# Tuning a nanobody against an OmpA family protein

The target is a bacterial protein of the OmpA family, and the sequence used here may be just one domain of it.

Target: MKPDGAKILDRLVEFLNQNPDKRVELEGHADWIGTEKYNQGLSERRAASVRNYLVKKGINLNRITTRGFGELKPIADNKTREGRAKNRRVEVKVR

Starting nanobody: QVQLQESGGGLVQAGGSLRLSCAASGNSDSLNWMGWYRQAPGKEREFVAAIRNSGRTAYADSVKGRFTISRDNAKNTVYLQMNSLKPEDTAVYYCASYFGAYWGQGTQVTVSS

Folding the sequences together gives this model.
Amino acid sequence: MKPDGAKILDRLVEFLNQNPDKRVELEGHADWIGTEKYNQGLSERRAASVRNYLVKKGINLNRITTRGFGELKPIADNKTREGRAKNRRVEVKVR
Amino acid sequence: QVQLQESGGGLVQAGGSLRLSCAASGNSDSLNWMGWYRQAPGKEREFVAAIRNSGRTAYADSVKGRFTISRDNAKNTVYLQMNSLKPEDTAVYYCASYFGAYWGQGTQVTVSS
Repeated sequence: MKPDGAKILDRLVEFLNQNPDKRVELEGHADWIGTEKYNQGLSERRAASVRNYLVKKGINLNRITTRGFGELKPIADNKTREGRAKNRRVEVKVR
Repeated sequence: QVQLQESGGGLVQAGGSLRLSCAASGNSDSLNWMGWYRQAPGKEREFVAAIRNSGRTAYADSVKGRFTISRDNAKNTVYLQMNSLKPEDTAVYYCASYFGAYWGQGTQVTVSS
């Protein structure tokens, strides 16, 4: 996990500790490089990595769900290096 | 090489429905993923929905439960059924293929209150 991601996730941990009734859904995504099957697995692992960080920081596993979307939901231009980097992401949905 | 032609846009009252269509041509790899984006005036283009030739779908949270994407693989045509329309759905809707690399000219959807 990149250092900037850890700072953002530490803020999420703090929020979840202060709001014990809230749950989080983690949605993993990939860019268009690779097969559909490979990208599905990658996106699932990406979401799981964030979940593992939250659990390590003390968030109960039953408050966290994960889902991978492969390359199905691009938010940026896959034709550029910058757009592909934006597509390689985990979206956090607080419920 | 990919050509996308949207149709079905128009003016509709809030709460109403519209069905958008996108006729596509191109090689099969470029049409495996098809989807819809939209752009409202002064806003960035945003993802709306996508469908693979397998039938797997995904939606933006803002339209989930109201919009349905479907496709007819024999005709290379993708549909967006838009129900319970809201004024914030007003936008130009673009058909897209190949994970957003190709787009059509767009069709205007205007939802009045």

The site centers on a target loop running from F69 to K79, which mixes hydrophobic and charged side chains. The aromatic W32 sits on another loop, and a helix contributes E36 and Q40. Both chains are numbered sequentially, without an antibody numbering scheme.

Each mutant is made from the current lead, the best design so far, and compared with it. All structures and outcomes here are computed rather than measured, so real binding may differ.

## A101V

The binder's A101, in CDR3, rests against the target's W32 and K79. What does a branched valine do here?

Prediction: The mutant scores level with the starting design, which remains the lead. Valine touches the same residues. Elsewhere, the binder's S54 gains a hydrogen bond to target E36, while its F99 loses a backbone hydrogen bond to target N78, changes that may offset each other.

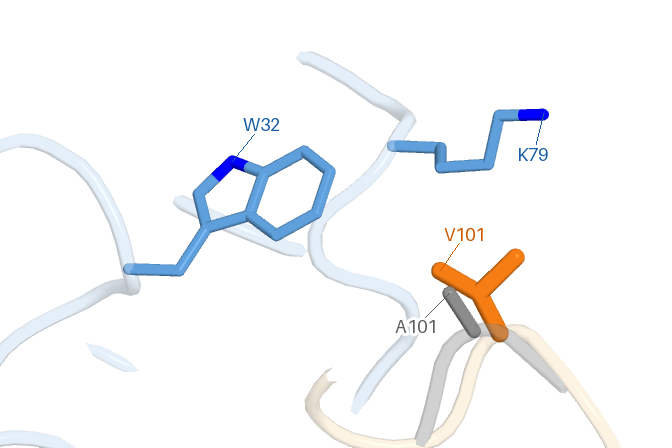
A101V beside target W32 and K79, with the old side chain in gray, the new one in orange and target residues in blue. Dashes in these pictures mark polar contacts in a single prediction; the text follows the consensus of the predictions, so the two can differ.

## A58W

In CDR2, A58 lies against F69, L72 and K73 of the target loop. How does tryptophan compare?

Prediction: It scores far below the current lead, and the model cannot place the binder with confidence. Alanine's methyl group already reaches the loop, so there is probably no room for a double ring.

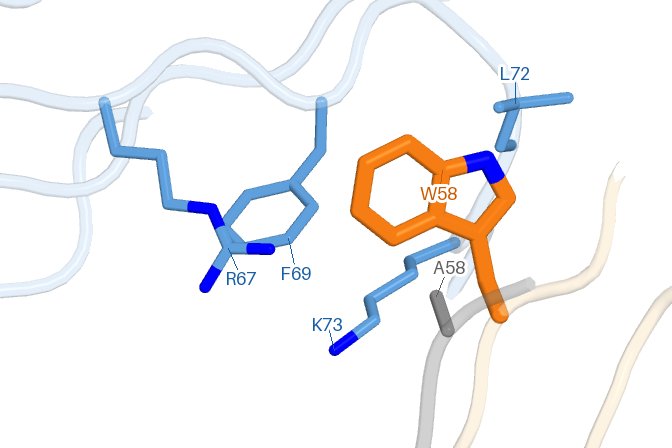
A58W with target F69, L72 and K73.

## W33L

W33 in CDR1 contacts target L72 and P74 and hydrogen-bonds to the L72 backbone. What happens with leucine in its place?

Prediction: The mutant falls far below the current lead, with no reliable binding arrangement. Leucine is hydrophobic too, but it lacks both the broad ring and the NH donor, and either loss could matter.

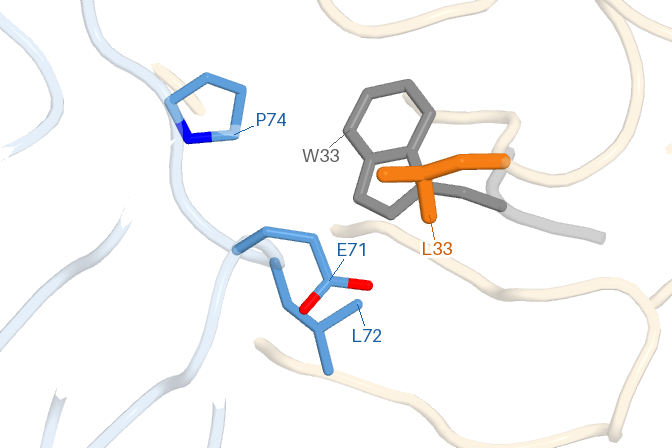
W33L with target E71, L72 and P74.

## Y98H

The CDR3 residue Y98 leans on the target's W32. How does the smaller, more polar ring of histidine fare?

Prediction: This mutant scores above the starting design and becomes the current lead. Histidine still touches W32 and finds no new partner, so the contacts leave the gain unexplained.

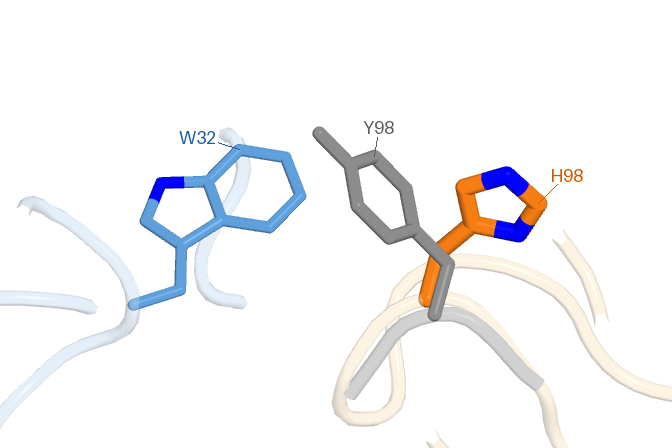
Y98H next to target W32.

## A50L

A50, in CDR2, touches target L72. What comes of setting a leucine against that leucine?

Prediction: The score drops far below the current lead's, and the binder's placement becomes uncertain. As at position 58, the likely trouble is crowding. Two hydrophobic side chains pair well only when there is space for both.

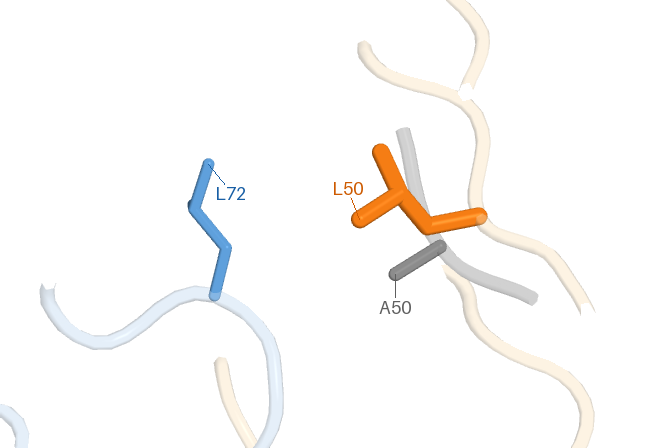
A50L next to target L72.

## S54W

S54 in CDR2 only grazes E36 on the target helix. What does tryptophan change?

Prediction: The mutant scores below the current lead. Tryptophan makes little contact with E36 either, so it may simply leave a large hydrophobic ring near a charge with nothing to bury it against.

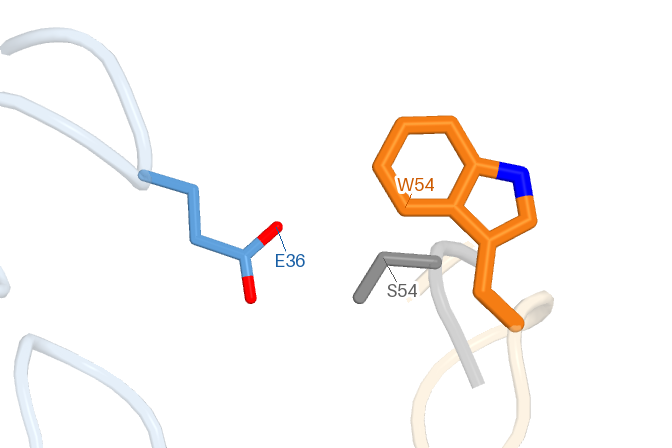
S54W near target E36.

## F99L

F99 in CDR3 lies against target W32 and E71, and its backbone hydrogen-bonds to N78. How does a nonaromatic leucine compare?

Prediction: Leucine scores below the current lead, although it keeps the same partners and the hydrogen bond. A flat aromatic ring probably covers this surface more fully.

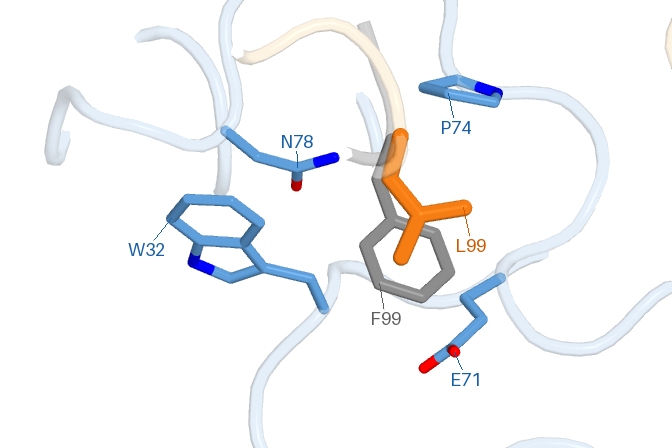
F99L among target W32, E71, P74 and N78.

## G100L

G100, also in CDR3, has no side chain and makes no consistent contact with the target. What happens when it becomes leucine?

Prediction: Scoring above the current lead, this mutant takes over, carrying Y98H with it. L100 settles against target P74, I75 and A76, while the neighboring F99 now presses on N78 and gains a hydrogen bond between their backbones. Covering this hydrophobic stretch plausibly outweighs the losses elsewhere: binder A58 leaves target F69, and binder D61 loses its salt bridge to K93 and moves near the like-charged E25.

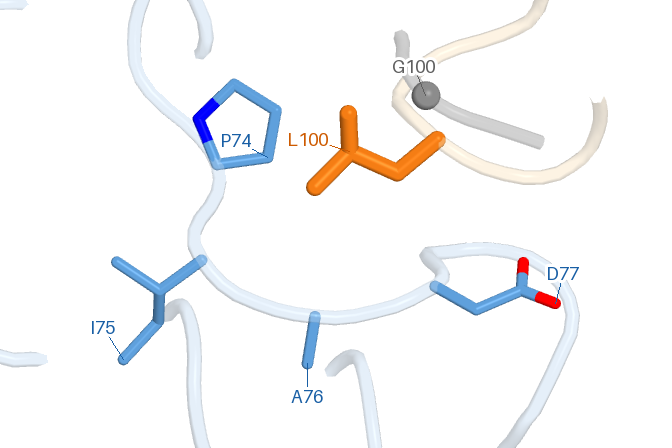
G100L alongside target P74, I75, A76 and D77.

## R52E

R52 in CDR2 forms salt bridges with target E36 and E71 and lies against E36 and L72. What does reversing its charge do?

Prediction: The mutant lands far below the current lead. Glutamate still touches E36 and L72, but it puts a negative charge close to both E36 and E71, likely turning attraction into repulsion. The binder's H98 regains a contact with W32 that had lapsed in the lead, to little avail.

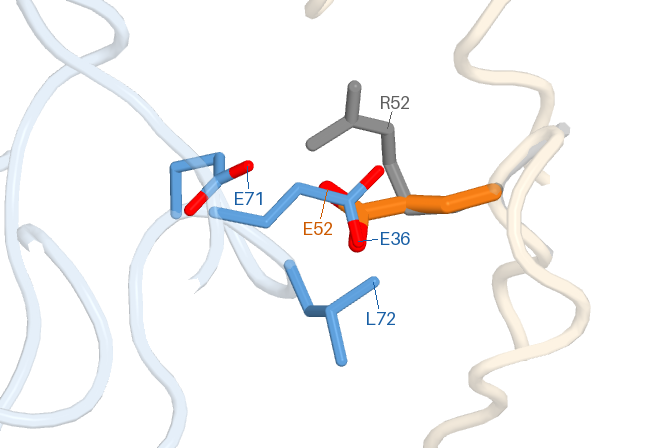
R52E with target E36, E71 and L72.

## A101V with H98 and L100

In the current lead, the binder's A101 touches only target K79. How does valine fare in this altered CDR3?

Prediction: This time it scores above the current lead and is carried forward. V101 reaches W32 as well as K79. In the starting design alanine already touched both, which may be why the same mutation made no clear difference there. The value of a side chain can depend on its neighbors.

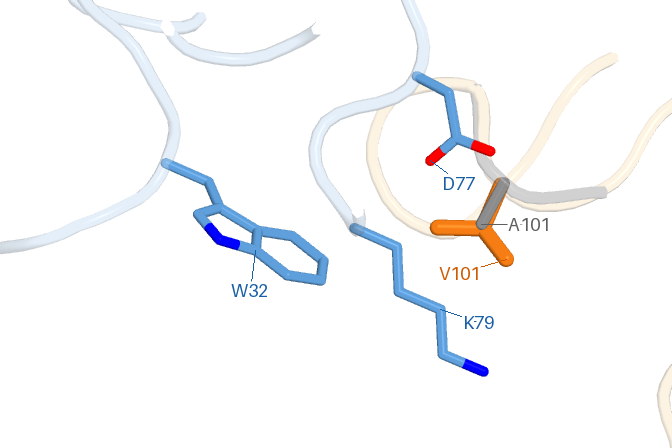
A101V with target W32, D77 and K79.

## R56Q

R56 in CDR2 now makes a salt bridge with target E36, hydrogen-bonds to Q40 and rests on L72. What happens with polar but uncharged glutamine?

Prediction: The mutant scores below the current lead. Only the L72 contact survives, suggesting that arginine's charge and reach are what engage the helix.

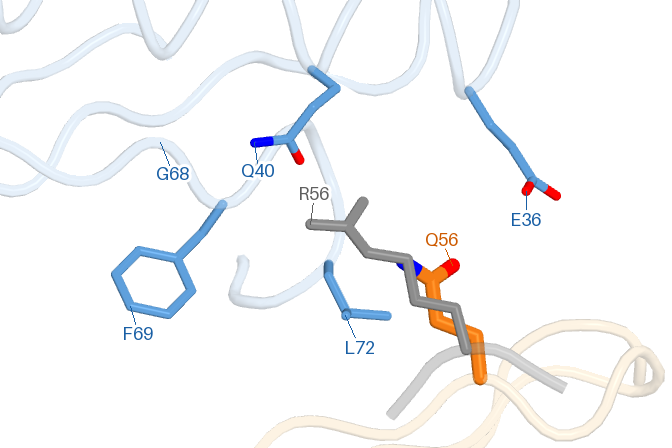
R56Q with target E36, Q40 and L72.

## R56Y

Tyrosine offers a ring and a hydroxyl group. How does it do in place of R56, the binder's link to target E36, Q40 and L72?

Prediction: It comes in far below the current lead. Y56 touches E36, but the salt bridge, the Q40 hydrogen bond and the L72 contact all disappear. Losing L72, which glutamine kept, may account for the steeper fall.

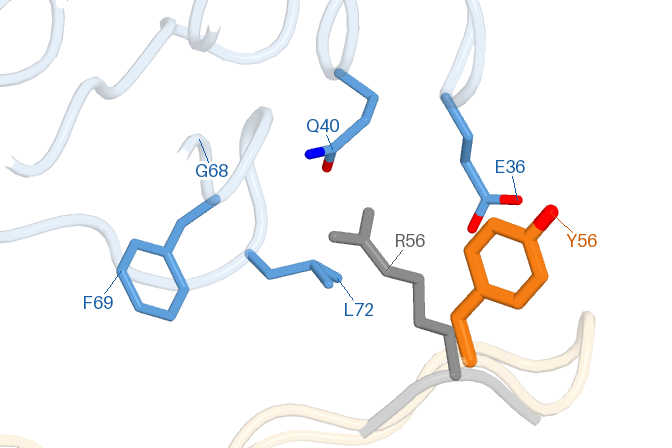
R56Y with target E36, Q40 and L72.

## F99W

The binder's F99 now contacts target W32, E71 and N78, with backbone hydrogen bonding to N78. What does a larger aromatic ring do?

Prediction: The score is about even with the current lead's, and phenylalanine stays. Tryptophan keeps the same neighbors and the bond between backbones. It adds a hydrogen bond to the E71 backbone but drops the other one to N78. Either ring seems to suit this spot.

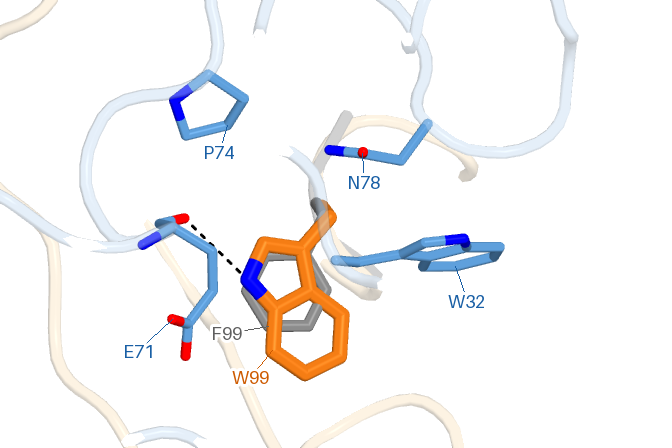
F99W among target W32, E71, P74 and N78.

## R52T

The binder's R52 pairs with target E36 and E71 and touches L72. How does a short, neutral threonine compare?

Prediction: Threonine scores below the current lead. It touches only E36 and forms no salt bridges. The penalty is milder than with glutamate, consistent with losing an attraction without adding a repulsion.

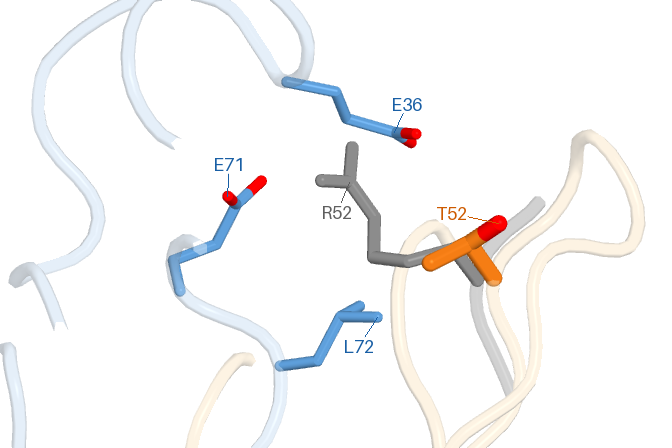
R52T with target E36, E71 and L72.

## L100P

L100 in CDR3 covers target P74, I75 and A76. What happens with proline, another nonpolar residue?

Prediction: The mutant scores far below the current lead and yields no dependable model of the complex. Proline has less reach than leucine and restricts the backbone, so it may distort CDR3 right beside the hydrogen bonds that F99 makes.

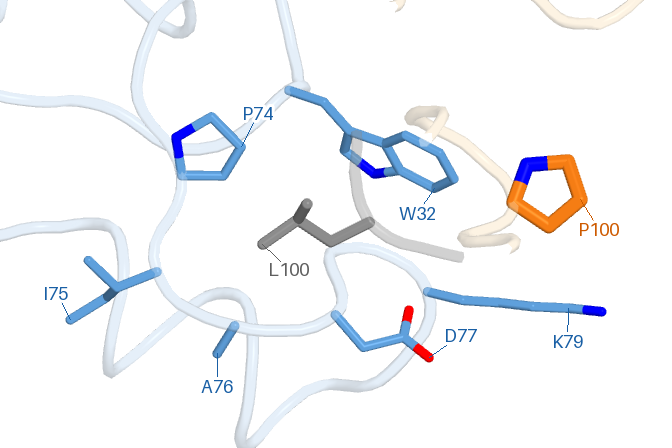
L100P laid onto the earlier design's pose, with target P74, I75 and A76.

## F99V

The binder's F99 sits against target W32, E71 and N78 and hydrogen-bonds to N78 through its backbone. How does valine do here?

Prediction: Valine ends up far below the current lead, with no trustworthy position for the binder. Short and branched next to the backbone, it probably cannot span the surface that either aromatic ring covers and that leucine fills less well.

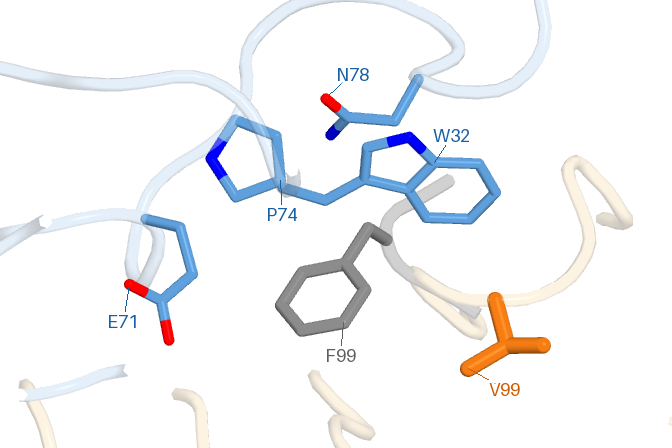
F99V laid onto the earlier design's pose, with target W32, E71, P74 and N78.

## The best design

The best design carries Y98H, G100L and A101V, all in CDR3. It scores far above the starting nanobody, and its interface is predicted with confidence.

Final nanobody: QVQLQESGGGLVQAGGSLRLSCAASGNSDSLNWMGWYRQAPGKEREFVAAIRNSGRTAYADSVKGRFTISRDNAKNTVYLQMNSLKPEDTAVYYCASHFLVYWGQGTQVTVSS

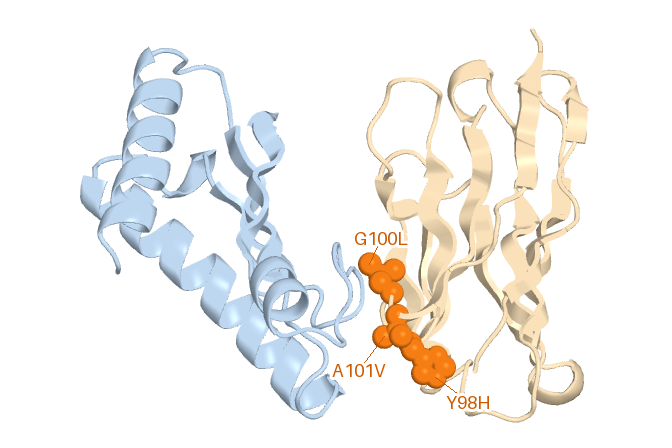
The whole final complex, with the target in pale blue, the binder in pale orange and the side chains that differ from the start as orange spheres.

## What this target wants

The predictions favor a close fit along the target loop. Binder W33 covers L72 and P74 and hydrogen-bonds to the backbone, while small alanines at 50 and 58 appear to leave the loop room. Framework residues Y37 and F47 also contact target P74 and K73, respectively, though neither was varied.

Around the target's acidic E36 and E71, the model prefers long, positive side chains. Binder R52 pairs with both, and R56 links E36 with Q40. S54 hydrogen-bonds to E36 in the final design.

In CDR3, the predictions favor an aromatic ring at 99, leucine at 100 against target P74, I75 and A76, and, in that setting, valine at 101 against W32 and K79. Histidine is preferred to tyrosine at 98, although it makes no steady contact in the final complex.

The changes they disfavor are added bulk at 50, 54 or 58, leucine at 33, smaller aliphatic residues at 99, proline at 100, and replacing either arginine, especially with a negative charge at 52 or tyrosine at 56.